# Substitutions in a nanobody designed against a Barwin domain-containing protein

The target is a Barwin domain-containing protein from Malvoideae.

Target sequence: MEPCSMWTACASKRAFRIGVLCAIPTPVAKVMAKRRKRTQNGPNEEHITINSRLCADLPTHGSSMAAEDATAYWTDYKVIENDWSLTKVGVYCSQFPEYAYKTFEWRNKYYWTAFCGPEIPKPQSRCGLCLKVSNTANGKSVTVRVLDTCTRPSLDLDYPAFSEIMDDKGRQDGHLTVNYEFVDCGDDPTIRLHHEL

Starting nanobody, numbered sequentially along the chain: DVQLVESGGGLVQPGGSLRLSCAASGFTFGIYSMGWFRQAPGKEREFIGAIEKGEGSTFYAVSVKGRFTISRDNSKNTLYLQMNSLRPEDTAVYYCAASKERVFRRGVFSYWGQGTLVTVSS

Folding the sequences together gives this model.
């Protein structure tokens, strides 16, 4: 039985590279005191007991955080015309306040993509993550932020990102053969330690 | 459970106007693109136009451009089709449809209403 405290196993950069993103267990983000019912004590004293919670209920399985020879399509979010607003564009992640209300600097740090590959099966868990996408034909790469979902595997890059890495055949065909991997977005490194109590 | 229910169909004289509504439920309306299609007796289903998810742009088939207007009200989960200058050849069953993707270039509509009949006749 492994204790779950302060996301120690999930906060390391090594856990980020294992191919499974750690869930944020809101009720287990801290060791919580367990309220013990009064039993033999006689006084009306409330006794709080902390239950250890297992992080082991978060699956760790063989999902790859990278893929080769995937298909990347493109879409046109018009992020500049839409002020980089998740809600104006109507991307999947706009329905969650924690993403819809991100600062402008967060929203425009990377161009956007839809993602529907198998590496992260739950669509909400994809939100906010970054992919490095490389065109196998010319070796060009772009980093994009996942803010939307799609129907066809694996990606729909916003056109500016697609155009940065496309080759002539891909421009004509409307899709590319790419390799992708999830990477650190390089967002504010301030971890929510003593300010998130 | 996605549901789309069209209303507002009926009999109208040539040159007249009609507004169709499509009430949506079971999904977050603002993150879906919406479309209108029609099917006349003995013909295949015809794309009329679409409005992209979010505050999205509209686009129309040539046969209806300038006469039909698509709009949406995300606060009411409702899609509209305003049809003006109606002609007998606009007689059809009209369907609304929904897609979780942007539909310009590769529109795939996964959810459909049951349709509402519009008859344009003297």
């Amino acid at each position: 039985m492994e204790p779950c405290s302060m996301w120690t196993a999930c906060a390391s950069k090594r856990a980020f590279r294992i191919g499974v993103l750690c869930a944020i267990p809101t009720p287990v983000a801290k060791v919580m005191a367990k309220r013990r019912k009064r039993t033999q004590n006689g006084p009306n004293e409330e006794h709080i007991t902390i239950n250890s919670r297992l992080c082991a209920d978060l699956p760790t399985h063989g999902s790859s955080m990278a893929a080769e020879d995937a298909t990347a399509y493109w879409t046109d979010y018009k992020v500049i015309e839409n002020d980089w607003s998740l809600t104006k564009v109507g991307v999947y992640c706009s329905q969650f306040p924690e993403y819809a209300y991100k600062t402008f600097e967060w929203r425009n740090k990377y161009y956007w993509t839809a993602f529907c590959g198998p590496e992260i099966p739950k669509p909400q868990s994809r939100c906010g993550l970054c992919l490095k996408v490389s065109n196998t034909a010319n070796g060009k790469s772009v980093t994009v932020r996942v803010l939307d979902t799609c129907t066809r595997p694996s990606l729909d890059l916003d056109y500016p990102a697609f155009s940065e890495i496309m080759d002539d055949k891909g421009r004509q065909d409307g899709h590319l053969t790419v390799n992708y991997e999830f990477v650190d977005c390089g967002d504010d490194p301030t971890i929510r330690l003593h300010h998130e109590l | 459970d996605v549901q789309l229910v069209e209303s507002g169909g009926g009999l109208v004289q040539p040159g007249g106007s009609l507004r169709l509504s499509c009430a949506a439920s079971g999904f977050t309306f603002g993150i879906y693109s919406m479309g209108w299609f029609r099917q006349a007796p003995g013909k295949e289903r015809e794309f009329i136009g679409a409005i992209e998810k979010g505050e999205g742009s509209t686009f129309y088939a040539v046969s209806v451009k300038g006469r039909f207007t698509i709009s949406r009200d995300n606060s009411k989960n409702t899609l509209y089709l305003q049809m003006n200058s109606l002609r007998p050849e606009d007689t059809a069953v009209y369907y609304c449809a929904a897609s979780k993707e942007r539909v310009f270039r590769r529109g795939v509509f996964s959810y459909w209403g049951q349709g509402t009949l519009v008859t344009v006749s003297s």

All structures and outcomes described here are computed predictions, and no binding has been measured.

## 1. E55N, E101D and R105P

The starting design is the first reference. Its Glu55 (CDR2) forms a backbone-to-backbone hydrogen bond with target Lys88. In CDR3, Glu101 lies against target Cys150 and hydrogen-bonds to Thr151, while Arg105 rests on target Trp74.

Together, the substitutions are predicted to be harmful. The variant has no reliable pose, and the effect cannot be assigned to any one change.

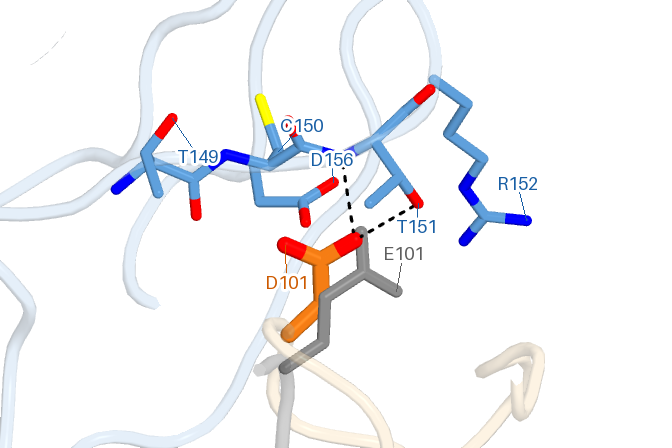
E101D near target Cys150, Thr151 and Asp156, with the old side chain gray, the new one orange and target residues blue. Dashes in these pictures mark polar contacts in a single prediction; only those that persist from model to model count as bonds in the text.

## 2. I31L

Binder Ile31 (CDR1) sits against target Gly90, Val91 and Tyr92. Leucine here is predicted to be very harmful, and its contacts cannot be established. The two residues are isomers, so shape probably matters, particularly the branch that isoleucine carries at its β-carbon, next to the backbone.

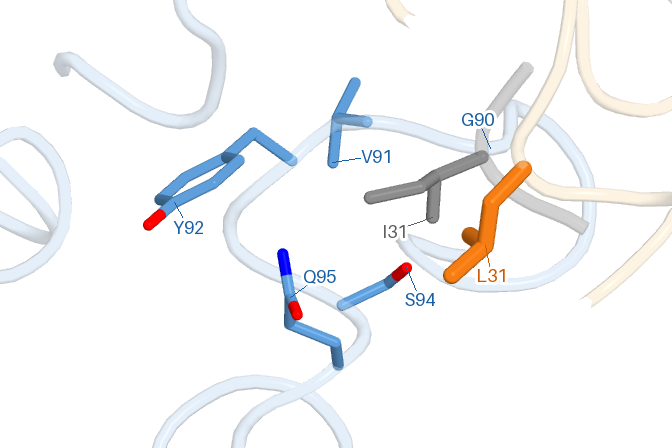
I31L beside target Gly90, Val91 and Tyr92.

## 3. E55W

Tryptophan replaces binder Glu55, whose backbone pairs with that of target Lys88. The predicted effect is strongly harmful, with no dependable placement of the nanobody. A backbone bond needs no particular side chain, so that contact alone does not explain the result. Added bulk or lost negative charge may contribute.

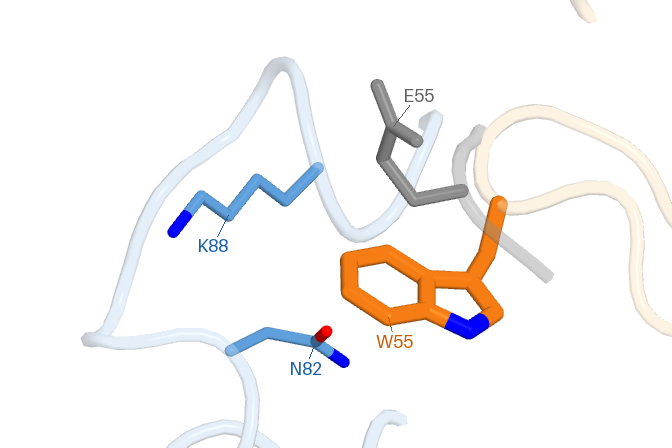
E55W with target Asn82 and Lys88.

## 4. E55Y, K100H and R102V

Besides Glu55, the partner of target Lys88, this variant alters two CDR3 residues. Lys100 only grazes target Thr149, whereas Arg102 lies along target Asp76 and Tyr77 and hydrogen-bonds to the Asp76 backbone.

The combination is predicted to be harmful and leaves the pose uncertain. Valine cannot supply arginine's side-chain hydrogen bonds, one possible cause among three changes.

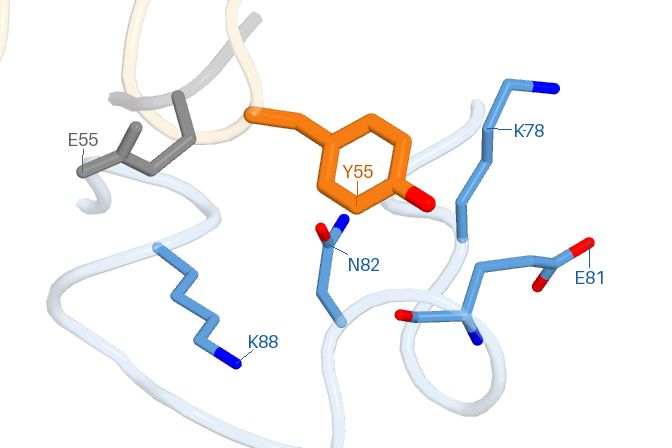
E55Y, overlaid on the reference pose, near target Lys78, Glu81, Asn82 and Lys88.

## 5. R102K

Binder Arg102, in contact with target Asp76 and Tyr77, becomes lysine. Although the charge is kept, the substitution is predicted to be very harmful. No trustworthy pose emerges, but the result suggests that the site depends on arginine's flat guanidinium group, with its longer reach and multiple hydrogen-bond donors.

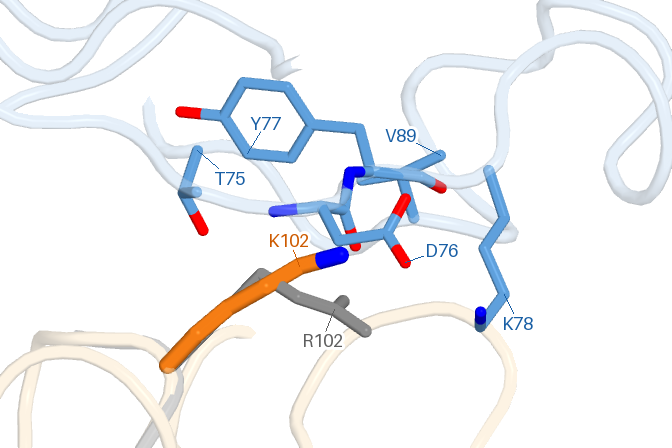
R102K, overlaid on the reference pose, beside target Thr75, Asp76 and Tyr77.

## 6. R102V and R105F

Hydrophobic residues replace two binder arginines: Arg102, against target Asp76 and Tyr77, and Arg105, against target Trp74. A strongly harmful effect is predicted, and the new contacts are unresolved. Losing Arg102 could be sufficient, given variant 5, so phenylalanine at 105 cannot be judged.

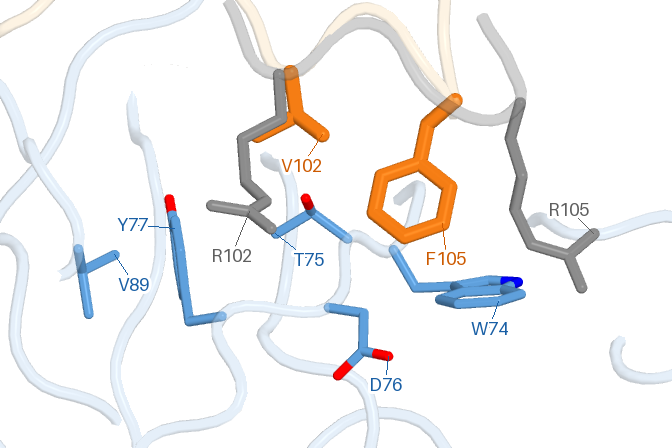
R102V and R105F, overlaid on the reference pose, near target Trp74, Asp76 and Tyr77.

## 7. I31M and R106K

Binder Ile31 covers target Gly90 to Tyr92. Arg106 (CDR3) forms a salt bridge with target Asp156 and lies near the like charge of target Arg152.

The pair is predicted to be harmful, with no well-defined pose. Methionine lacks a β-branch and lysine may reproduce the salt bridge poorly, but these possibilities are not separated.

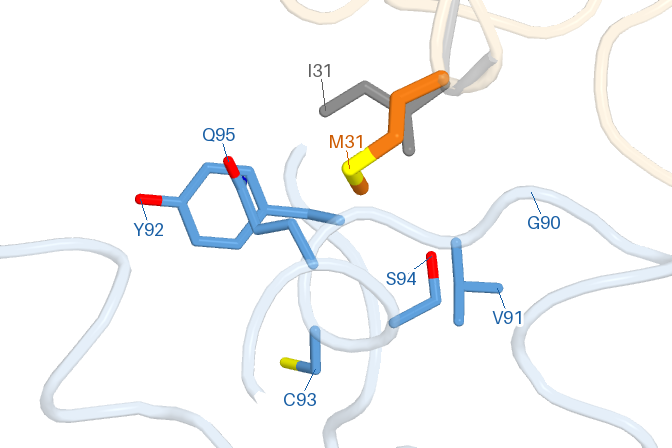
I31M, overlaid on the reference pose, beside target Gly90 to Gln95.

## 8. E101Q

Binder Glu101 touches target Cys150 and hydrogen-bonds to both the backbone and side chain of Thr151, close to the target's negatively charged Asp156. Neutral glutamine is predicted to be harmful, and its position is uncertain. A carboxylate's strength as a hydrogen-bond acceptor may outweigh any repulsion from Asp156.

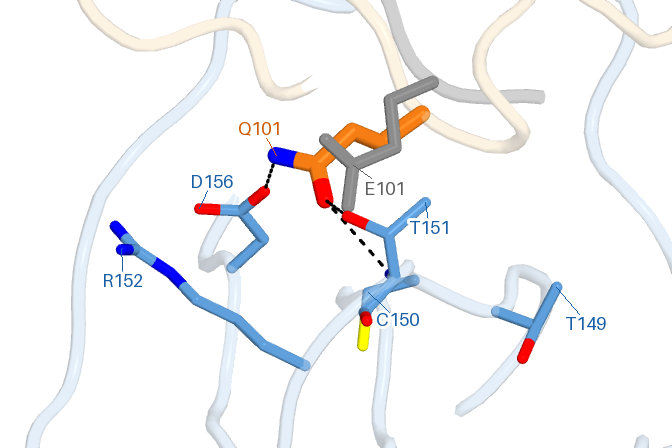
E101Q near target Cys150, Thr151 and Asp156.

## 9. I31V and S110I

Binder Ile31 contacts target Gly90, Val91 and Tyr92, while Ser110 (CDR3) has no consistent partner. These substitutions are predicted to be helpful, and both enter the reference.

Val31 keeps the same three neighbors, and Ile110 reaches target Thr151. The pose shifts, and binder Arg102 gains a hydrogen bond to the target Val89 backbone. It stops packing against Asp76 but remains hydrogen-bonded to it. The gain may come from the smaller β-branched residue, the added contact at 110, or both.

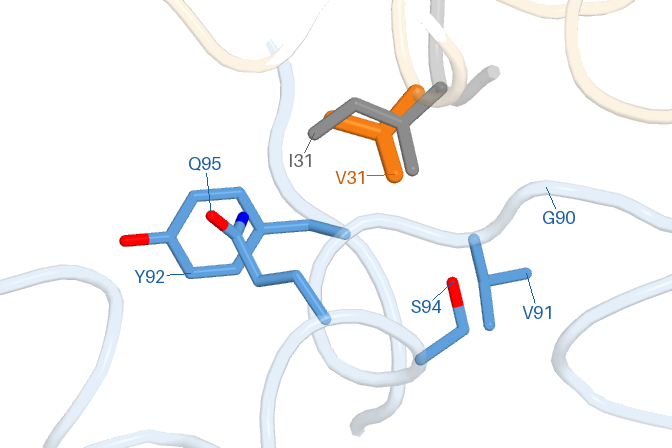
I31V beside target Gly90, Val91 and Tyr92.

## 10. G54D and R102Y

Binder Gly54 (CDR2) lightly brushes target Thr87 to Gly90. Binder Arg102 hydrogen-bonds to the backbones of target Asp76 and Val89 and leans on Tyr77 and Val89.

The variant is predicted to be very harmful and cannot be placed reliably. Tyrosine is unlikely to bridge both backbone sites, and aspartate may crowd the space beside position 54.

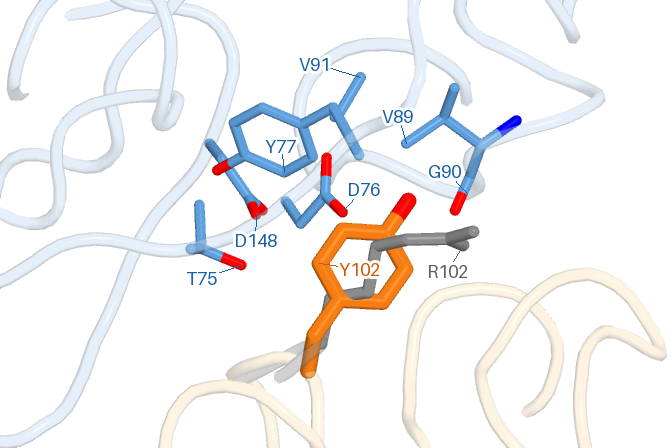
R102Y, overlaid on the reference pose, near target Asp76, Tyr77 and Val89.

## 11. R102S and I110R

In the reference, Arg102 spans target Asp76, Tyr77 and Val89, and Ile110 touches target Thr151. Replacing both is predicted to be strongly harmful. New contacts cannot be assigned, but serine is presumably too short to stand in for arginine. The contribution of I110R is unknown.

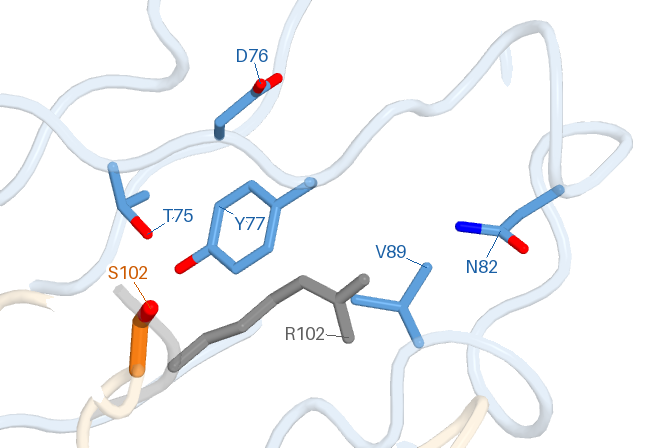
R102S, overlaid on the reference pose, with target Asp76, Tyr77 and Val89.

## 12. K100L, E101D and R105P

Binder Lys100 now lies against target Thr149 and Cys150. Glu101 touches target Cys150 and bonds to the Thr151 backbone, and Arg105 rests on target Trp74. The predicted effect is helpful, and all three substitutions are carried forward.

In a shifted pose, Leu100 contacts target Thr149 and Thr151, and Pro105 stays against Trp74. Asp101, still near Asp156, hydrogen-bonds to both the backbone and side chain of Thr151. E101D and R105P also occur in the unfavorable variant 1, so the difference may lie in nonpolar packing by Leu100, retention of Glu55, or the changed reference.

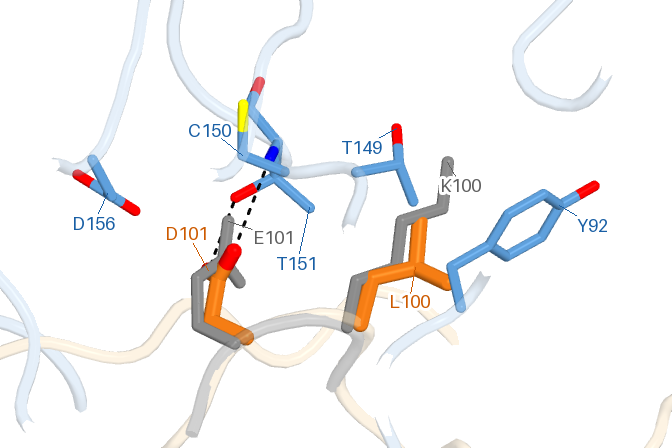
K100L and E101D near target Tyr92, Thr149 and Thr151, with the previous binder overlaid on the new pose.

## 13. G107F and I110A

In CDR3, Gly107 makes marginal contact with target Met6, and Ile110 sits against target Thr151. Changing the two is predicted to be harmful.

Neither new residue engages the target steadily, and the nanobody moves. Binder Leu100, Asp101 and Arg102 gain contacts with target Tyr92, Cys150 and Gly90, respectively. However, binder Val31 and Lys53 leave Gly90, and Glu55 loses its bond to target Lys88. These losses, with that of the Ile110 contact, appear to outweigh the gains.

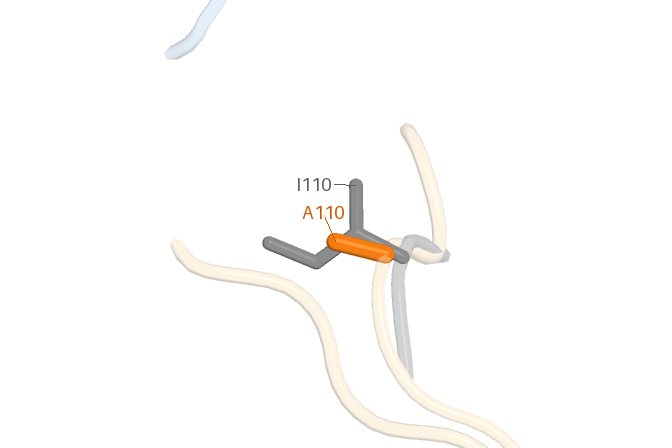
I110A, with the previous binder overlaid on the new pose and no target residue near enough to draw.

## 14. P105S

Serine replaces binder Pro105, which rests on target Trp74. This is predicted to be helpful, and the variant becomes the reference.

Ser105 has no lasting target contact, and binder Phe104 also leaves Trp74 as the pose adjusts. Binder Leu100 gains target Tyr92, Asp101 gains target Cys150, and Arg102 adds a hydrogen bond to target Thr75. Removing proline's backbone constraint may let the rest of CDR3 settle more favorably.

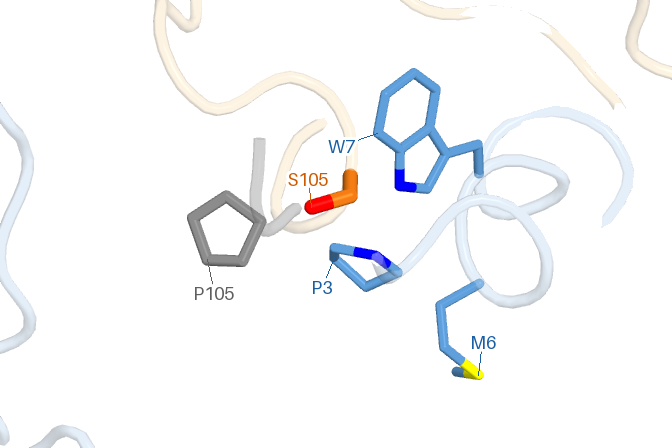
P105S near target Pro3, Met6 and Trp7, with the previous binder overlaid on the new pose.

## 15. R106E

Binder Arg106 lies on target Tyr73, hydrogen-bonds to the Trp74 backbone and forms a salt bridge with Asp156. Reversing its charge is predicted to be very harmful.

Glu106 holds none of these contacts, the pose shifts, and binder Val108 loses its backbone hydrogen bond to target Thr151. Glutamate is probably repelled by Asp156, which already has binder Asp101 nearby.

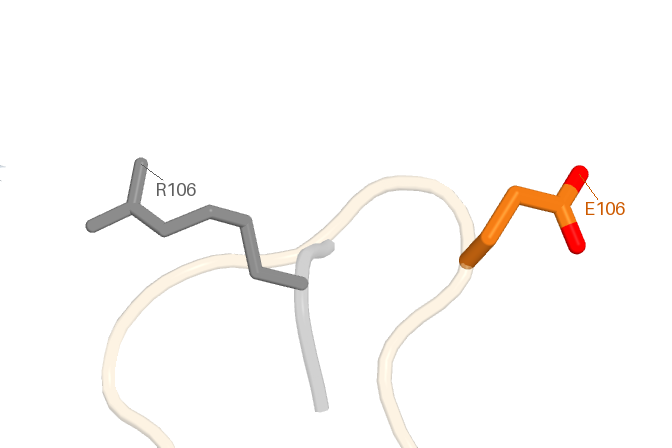
R106E, with the previous binder overlaid on the new pose and no target residue within drawing range.

## The final design and what the predictions favor

The best design is variant 14, carrying I31V, K100L, E101D, R105S and S110I relative to the start. It is predicted to be far better than the starting nanobody, with moderate confidence in the modelled interface.

Final sequence: DVQLVESGGGLVQPGGSLRLSCAASGFTFGVYSMGWFRQAPGKEREFIGAIEKGEGSTFYAVSVKGRFTISRDNSKNTLYLQMNSLRPEDTAVYYCAASLDRVFSRGVFIYWGQGTLVTVSS

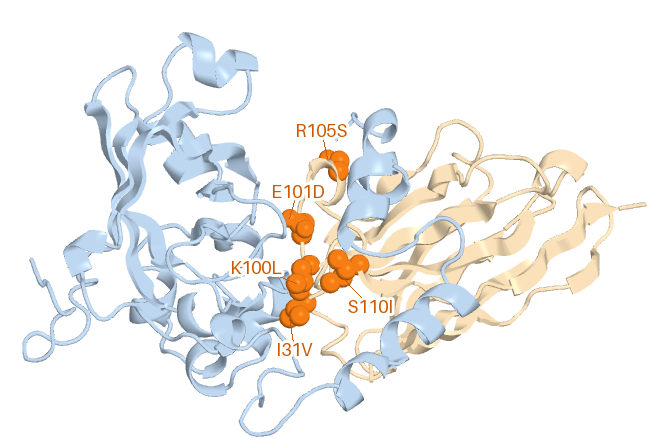
The final complex, with the target pale blue, the binder pale orange and side chains that differ from the start as orange spheres.

CDR3 carries most of the modelled interface. The predictions favor arginine at 102, against target Thr75 to Tyr77, and at 106, opposite target Asp156. They also favor a carboxylate at 101 for target Thr151, and serine over proline at 105. Nonpolar Leu100 and Ile110 belong to helpful combinations but are not tested alone, and Ile110 is not among the final design's main contacts.

Outside CDR3, the predictions favor a compact β-branched residue at 31, against target Gly90 to Tyr92, and keeping Glu55 beside target Lys88. Binder Thr28 hydrogen-bonds to target Gln95 and Lys53 pairs with target Asp148, although neither is varied. The predictions disfavor every tested replacement of Arg102, even lysine, as well as glutamate at 106, glutamine at 101, leucine at 31 and tryptophan at 55.